# Nanobody substitutions at the surface of a periplasmic protein

The target is named Periplasmic protein, and its sequence is: MEKKITLYIVALASVVSAIDAESVKVTDGIHAVKTGVEIDGVPFTSKRQALDAVELTAKFGLETVVCSQKRVVKLA

The starting nanobody, numbered sequentially along the chain like the target, is: QVQLVESGGGLVQPGRSLRLSCAASGYISSIKIVAWYRQAPGKQRELVASIINELLTGYADSVKGRFTISRDNGKNTVYLQMNSLKPEDTAVYYCNVYSYKYWGQGTQVTVSS

Computed backbone of the complex, before any changes:
């Protein structure tokens, strides 16, 4: 049985800007990234936690964004 | 629920080093965002350093180049290495999960000749 989940990946803005533009769609500040594209960042299953990470990194002058990416996982 | 306990504080002379530890009572690998804060008498608690997983570290301007945050998932511990300590670093130091509202006792760091 397969289940689709959404990951919220916090990455440096520079990392995300290097991703092929055809693989990314921005809606309401979230960078939806095509499944299978590798993102060098910190994954969360909670959007709130990802937004908290962006807030925290901003306090230290780091520019980060939240990427969303759907994954298919097999359930045992 | 994971509890984080601070240790490693002490009284040291200016220019010396201390390493603070933040030990977890549960699996620290389930905690993605850990931060060190400090509070001097009569001042608001301030954010000092943070680590997000093992990838993103951040430091307050007053400690950049002197303090290093790291984590060792094998020991369930987050560290704050504090070098070149100054009297201004005197405070109670706390570690916590970012945005968690409950605080531990902290560990006192006193930098004085």
């Amino acid at each position: 049985m397969e289940k689709k989940i959404t990951l919220y990946i916090v990455a440096l803005a520079s990392v995300v800007s290097a991703i092929d533009a055809e693989s990314v769609k921005v809606t309401d500040g979230i960078h939806a990234v095509k499944t299978g594209v590798e993102i060098d960042g910190v994954p969360f299953t909670s959007k709130r936690q990802a937004l908290d990470a962006v807030e925290l990194t901003a306090k230290f002058g780091l520019e980060t964004v939240v990427c969303s990416q759907k994954r298919v996982v097999k359930l045992a | 629920q994971v509890q984080l306990v601070e240790s490693g504080g002490g009284l040291v002379q200016p220019g010396r080093s201390l390493r603070l530890s933040c030990a977890a009572s549960g699996y620290i690998s389930s905690i993605k965002i850990v931060a060190w804060y400090r509070q001097a008498p009569g001042k608001q608690r301030e954010l000092v350093a943070s680590i997000i997983n093992e990838l993103l570290t951040g430091y307050a301007d007053s400690v950049k180049g002197r303090f290093t945050i790291s984590r060792d998932n094998g020991k369930n511990t987050v560290y704050l290495q504090m070098n070149s300590l100054k009297p201004e670093d005197t405070a109670v130091y706390y570690c916590n999960v970012y945005s968690y509202k409950y605080w531990g006792q902290g560990t006192q760091v006193t930098v004085s000749s």

Every structure and outcome here is a model's prediction, and none has been checked by experiment.

## CDR2 and CDR3 along the target helix

Trial 1 makes S50G+G58D+Y98K, and the calculation disfavors it. In the starting design, our baseline, CDR2 Ser50 rests on target Leu56 and Phe60, and Gly58 grazes Phe60. CDR3 Tyr98 lies against target Asp52 and Leu56 and hydrogen-bonds to Glu55. The variant cannot be placed reliably, so we can only suspect that losing the ring or putting a charge beside Phe60 is costly.

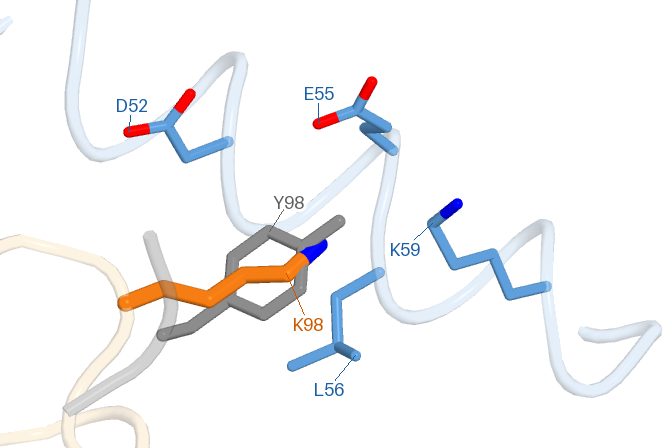
Y98K on the earlier pose near target Asp52, Glu55, Leu56 and Lys59, with the old side chain gray, the new one orange and target residues blue. The close-ups each come from a single predicted structure, whose polar contacts are dashed; some don't hold up in repeat predictions, and the text doesn't count them.

Trial 2, I52M+S99K, is predicted to be advantageous and becomes the baseline. In CDR2, Met52 keeps the isoleucine's contact with target Ala53 and trades Leu56 for Val42. In CDR3, Ser99 hardly reaches target Asp52, whereas Lys99 forms salt bridges with both Asp52 and Glu55. A long, positive side chain suits this acidic pair, though the two substitutions share the credit.

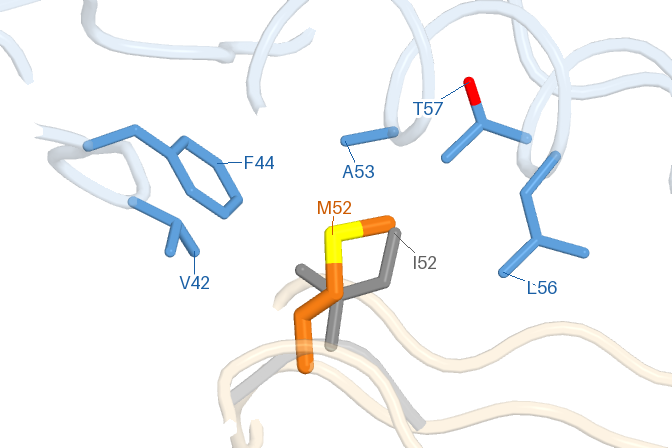
I52M among target Val42, Phe44, Ala53, Leu56 and Thr57.

## CDR1 and CDR2 between strand and helix

Trial 3 tries I33Q+M52I, and the result is more likely to bind, by the model. CDR1 Gln33 preserves the contacts with target Phe44 and Ala53, while its amide adds hydrogen bonds to the backbone of Gln49 and Ala53. The restored Ile52 touches target Val42, Ala53 and Leu56 together, and the binder's own Leu56 now reaches target Thr57. We carry both substitutions forward.

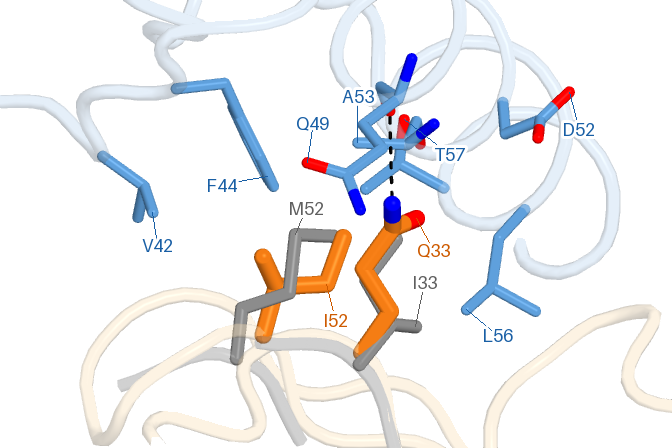
I33Q and M52I with target Val42, Phe44, Gln49, Ala53 and Leu56.

In trial 4, the calculation favors N53D+L56F+G58P, all in CDR2. Asp53 touches target Val42, as the asparagine did. Phe56 retains the leucine's contacts with target Leu12, Val42 and Thr57 and extends to Val10, Ala11 and Thr64. Pro58 settles against target Phe60 and Leu62, where glycine offered almost nothing. Fuller coverage of this largely nonpolar surface plausibly explains the gain, and all three enter the baseline.

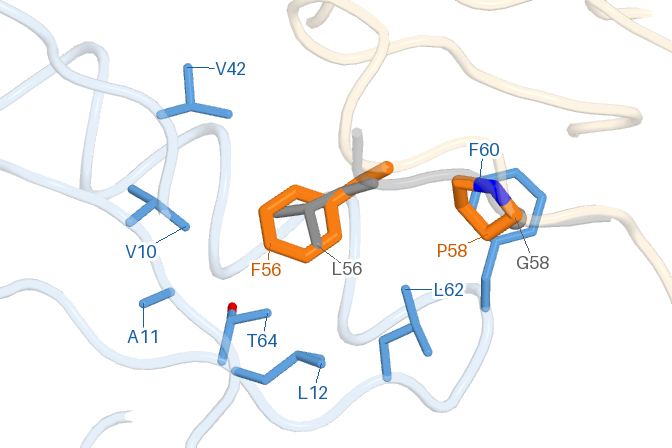
L56F and G58P beside target Val10, Leu12, Val42, Phe60, Leu62 and Thr64.

Trial 5 brings L55M+Y59F+K99Y, which is predicted to be very damaging. CDR2 position 55 moves from target Gly41 and Val42 to Asp40, and position 59 loses its faint touch on Phe60. Uncharged Tyr99 has no lasting contact, so both salt bridges disappear, probably the main cost. Binder residues 33, 47 and 56 each lose a contact too.

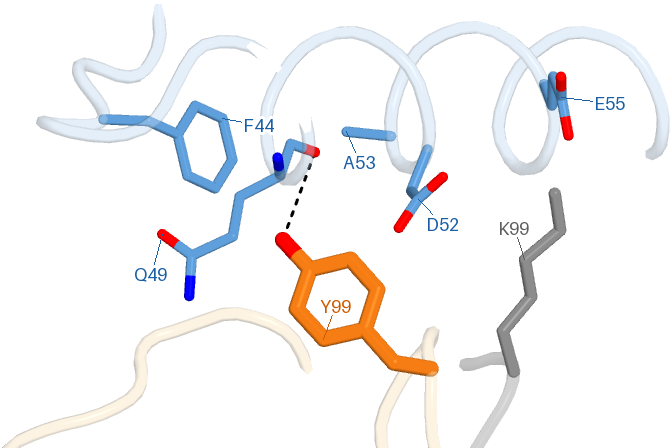
K99Y near target Gln49, Asp52 and Glu55.

With L55T+P58L, trial 6 is much less likely to bind, by the model. The baseline has Leu55 on target Gly41 and Val42, and Pro58 on Phe60 and Leu62. No dependable pose emerges for the variant. Leucine is nonpolar too, so proline's compact shape or backbone restraint may matter, but we cannot separate that from the change at 55.

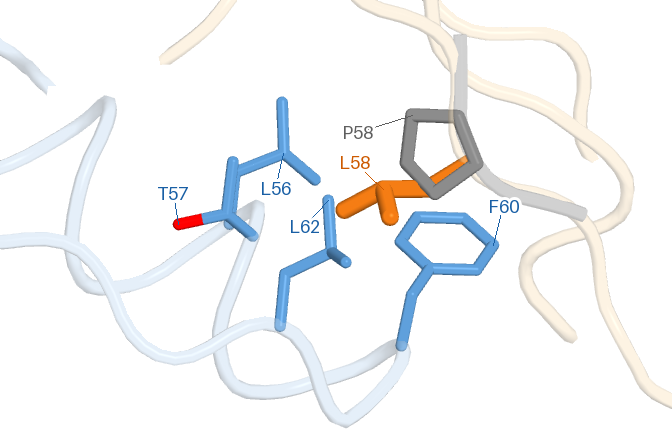
P58L on the earlier pose beside target Phe60 and Leu62.

Trial 7 combines Q33V+D53F+K99H and is disfavored by the calculation. The pose shifts: Val33 sits on target Leu56 and Phe60, without glutamine's hydrogen bonds, and Phe53 spreads from Val42 onto Phe44, Ala53 and Leu56. His99 gives up the salt bridges, and binder Lys32 leaves target Pro43 and Phe44. The new nonpolar contacts apparently do not repay these losses.

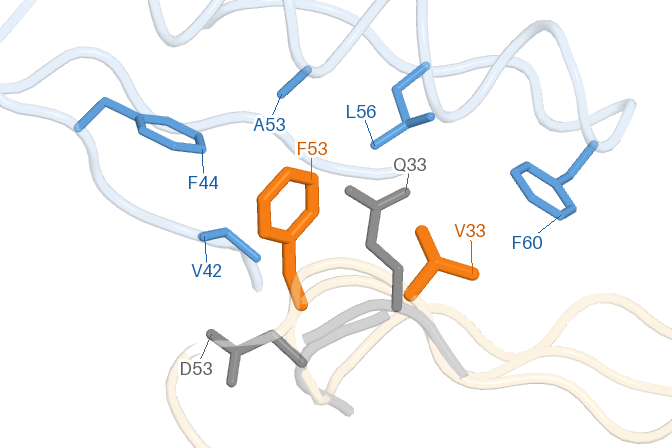
Q33V and D53F, with the old binder laid onto the new pose, near target Val42, Phe44, Leu56 and Phe60.

Trial 8 tests K32S+I52L, which is predicted to be tolerated, with no real gain, so the baseline stays. CDR1 Lys32 hydrogen-bonds to the backbone of target Pro43 and leans on Phe44, while serine only brushes Phe44 and Gln49. Leu52 keeps target Val42 and Ala53 and exchanges Leu56 for Thr57. Binder residues 55 and 56 also shed contacts. We can infer that neither Lys32 nor the exact branching at 52 is essential here.

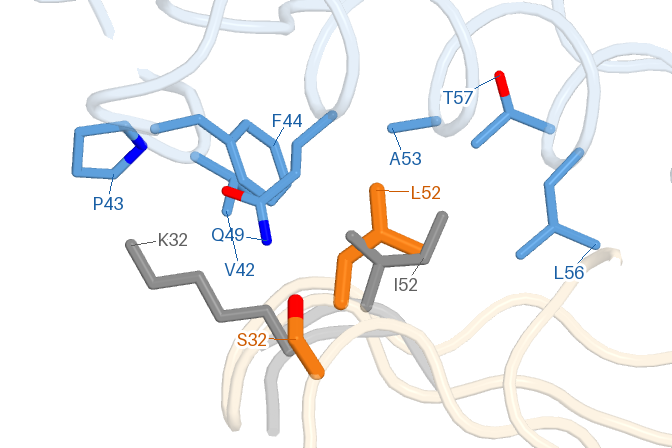
I52L and K32S with target Val42, Pro43, Phe44, Ala53 and Thr57.

## The aromatic side chains

Trial 9 makes F56Y+Y59W+Y98F, and the calculation strongly disfavors it. The model finds no convincing arrangement, so we reason from the baseline. Phe98 lacks the hydroxyl available for bonding to target Glu55, Tyr56 adds a hydroxyl at a mostly nonpolar patch, and Trp59 enlarges a residue that scarcely meets target Phe60. Any of these could contribute.

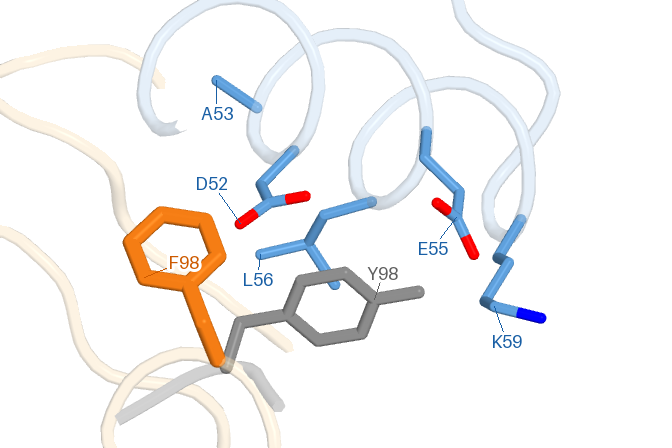
Y98F on the earlier pose near target Asp52, Glu55, Leu56 and Lys59.

For trial 10, K32Y+F56W, the prediction is severe damage. Tyr32 touches target Gln49 in place of Pro43 and Phe44. Trp56 keeps most of phenylalanine's partners but loses target Leu12. Nearby, Gln33 leaves target Phe44, and Ile52 leaves Val42 and Ala53. The larger rings may be prying their neighbors off the surface.

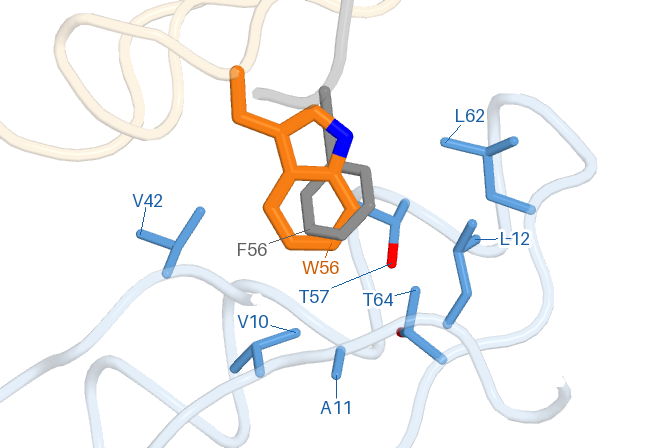
F56W among target Val10, Ala11, Leu12, Val42, Thr57 and Thr64.

## CDR1 at the loop before the helix

Trial 11 introduces I31E+Q33L+L55D, and the model finds it more likely to bind. Ile31 has no stable partner, but Glu31 lies against target Phe44 and Thr45 and hydrogen-bonds to both the backbone and side chain of Thr45. Leu33 gives up glutamine's hydrogen bonds, keeps target Phe44, Asp52 and Ala53, and adds Leu56.

Meanwhile, Asp55 makes no lasting contact, Lys32 releases target Pro43 and Phe44, and Ile52 trades Ala53 for Thr57. The new polar anchor and the leucine's nonpolar fit seem to outweigh the losses, and all three substitutions join the baseline.

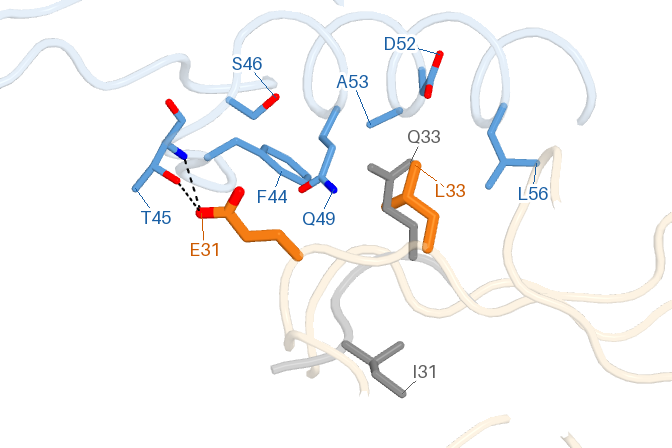
Q33L and I31E with target Phe44, Thr45, Asp52, Ala53 and Leu56.

Trial 12, E31W+L33M+S50F, is heavily disfavored by the calculation. Trp31 finds no regular partner, and the bonds to target Thr45 vanish. Met33 exchanges target Leu56 for Gln49, and Phe50 adds Thr57 to serine's contacts. Lys32 recovers its earlier hold, but Phe56 loses target Leu62. Extra bulk appears to be a poor replacement for the glutamate's hydrogen bonds.

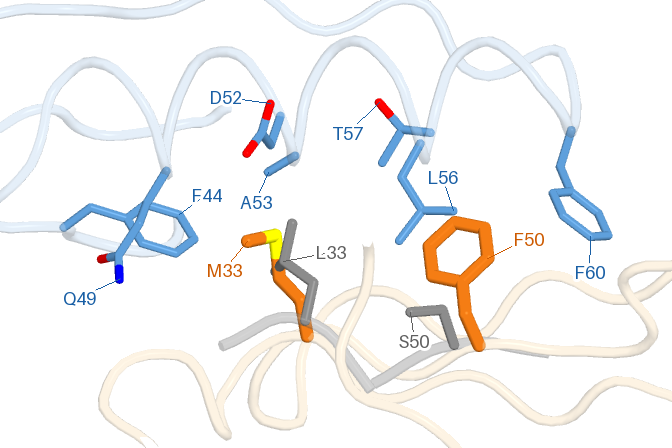
L33M and S50F near target Phe44, Gln49, Leu56, Thr57 and Phe60.

In trial 13, E31T+P58D leaves the nanobody far less likely to bind, by the model. Its position on the target is uncertain. Threonine may be too short to reach target Thr45 as glutamate does, and aspartate would put a charge where proline meets the ring of target Phe60.

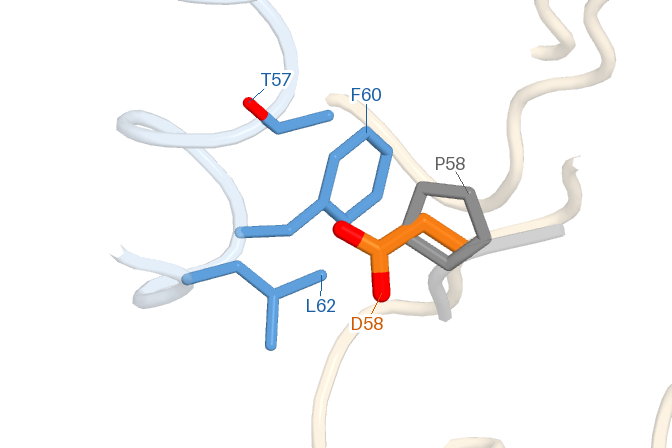
P58D on the earlier pose beside target Thr57, Phe60 and Leu62.

## The helix face and its flanks

Trial 14 tries Y59N+Y98M+K99P, predicted to be highly damaging. Tyr59 is marginal in the baseline, but Tyr98 spans target Asp52, Glu55, Leu56 and Lys59, and Lys99 pairs with the two acids. The variant has no trustworthy pose. Methionine and proline cannot reproduce that hydrogen bond and those salt bridges, which is a likely explanation.

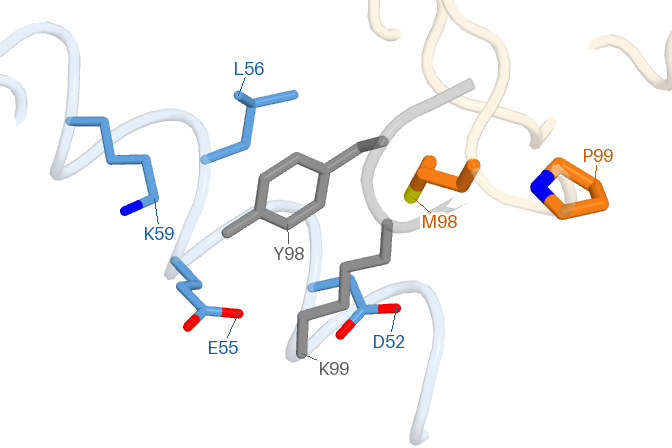
Y98M and K99P on the earlier pose near target Asp52, Glu55, Leu56 and Lys59.

The calculation sharply disfavors trial 15, E31Y+S50H+Y59W. There is no reliable structure to inspect. Tyrosine removes the carboxylate facing target Thr45, histidine may crowd the spot where Ser50 meets target Leu56 and Phe60, and tryptophan adds bulk at the edge. Their separate effects remain unknown.

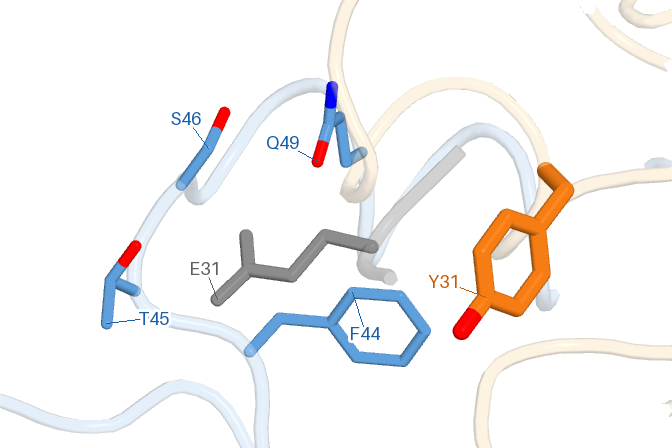
E31Y on the earlier pose beside target Phe44, Thr45 and Ser46.

Trial 16 makes F56M+Y98V, which is less likely to bind, by the model. Phe56 covers target Val42, Thr57, Leu62 and Thr64, while methionine holds only Val42. Val98 retains target Leu56 but loses tyrosine's other three partners and its hydrogen bond. Both replacements are nonpolar, which suggests that the reach and shape of the rings matter as well.

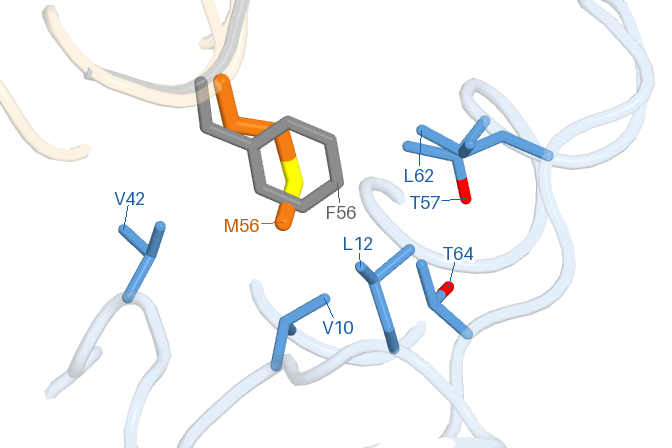
F56M among target Val42, Thr57, Leu62 and Thr64.

Trial 17 carries I52L+P58G+Y98P and is predicted to do major damage. The model cannot settle on a pose. In the baseline, Ile52 touches target Val42, Phe44 and Thr57. Since Leu52 is tolerated in trial 8, suspicion falls more on losing Pro58 at target Phe60 and Tyr98 along the helix.

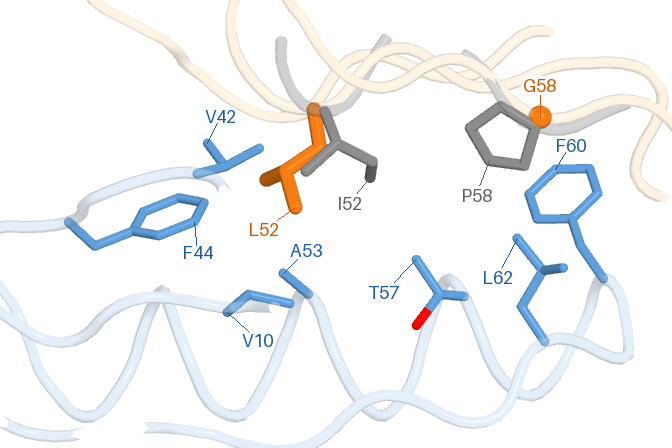
I52L and P58G on the earlier pose near target Val42, Phe44, Thr57 and Phe60.

Trial 18, E31M+L33F+D53N, is strongly disfavored by the calculation. Met31 loses the hold on target Phe44 and Thr45, and Phe33 trades Leu56 for Gln49. Asn53 gains target Phe44 and a hydrogen bond to the backbone of Pro43, yet Ile52 loses Val42 and Thr57, and Phe56 loses Thr64. One added bond seems insufficient when contacts loosen in both loops.

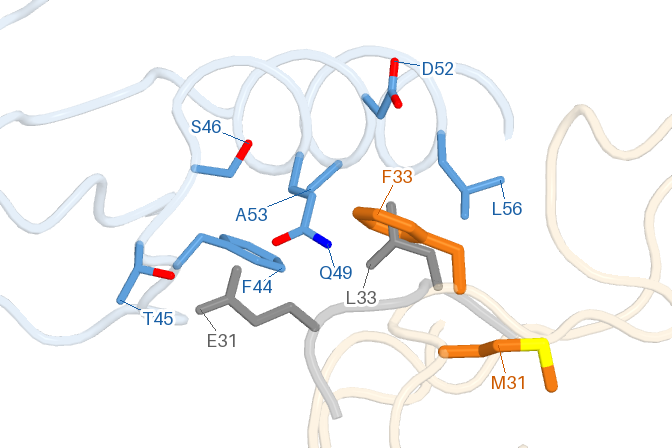
L33F and E31M with target Phe44, Thr45, Gln49, Ala53 and Leu56.

## The whole interface

The best design comes from trial 11 and differs from the start by I31E+I33L+N53D+L55D+L56F+G58P+S99K. By the model, it is far more likely to bind than the start, and its interface is predicted with confidence.

Its sequence is: QVQLVESGGGLVQPGRSLRLSCAASGYISSEKLVAWYRQAPGKQRELVASIIDEDFTPYADSVKGRFTISRDNGKNTVYLQMNSLKPEDTAVYYCNVYKYKYWGQGTQVTVSS

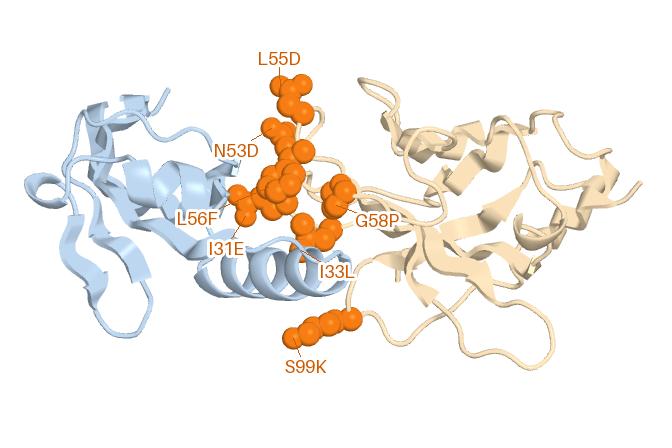
The final complex, with the target pale blue, the binder pale orange and side chains that differ from the start as orange spheres.

What does this target want? The predictions favor a nonpolar center with a polar anchor on either side. Binder Leu33 and Ile52, with framework Leu47 and a small Ser50, cover target Val42, Phe44, Ala53, Leu56 and Phe60. Phe56 extends that coverage to target Leu62 and Thr64, and compact Pro58 meets Phe60. On one side, Glu31 hydrogen-bonds to target Thr45. On the other, Tyr98 lies along the helix and bonds to target Glu55, while positive Lys99 pairs with Asp52 and Glu55.

Binder positions 32 and 55 look less demanding, although Lys32 ends up near the like charge of target Arg48. The predictions argue against removing the charge at 31 or 99, replacing the rings at 56, 58 or 98, and adding bulk at 50. Because every trial changes several residues, these preferences are inferences from combinations.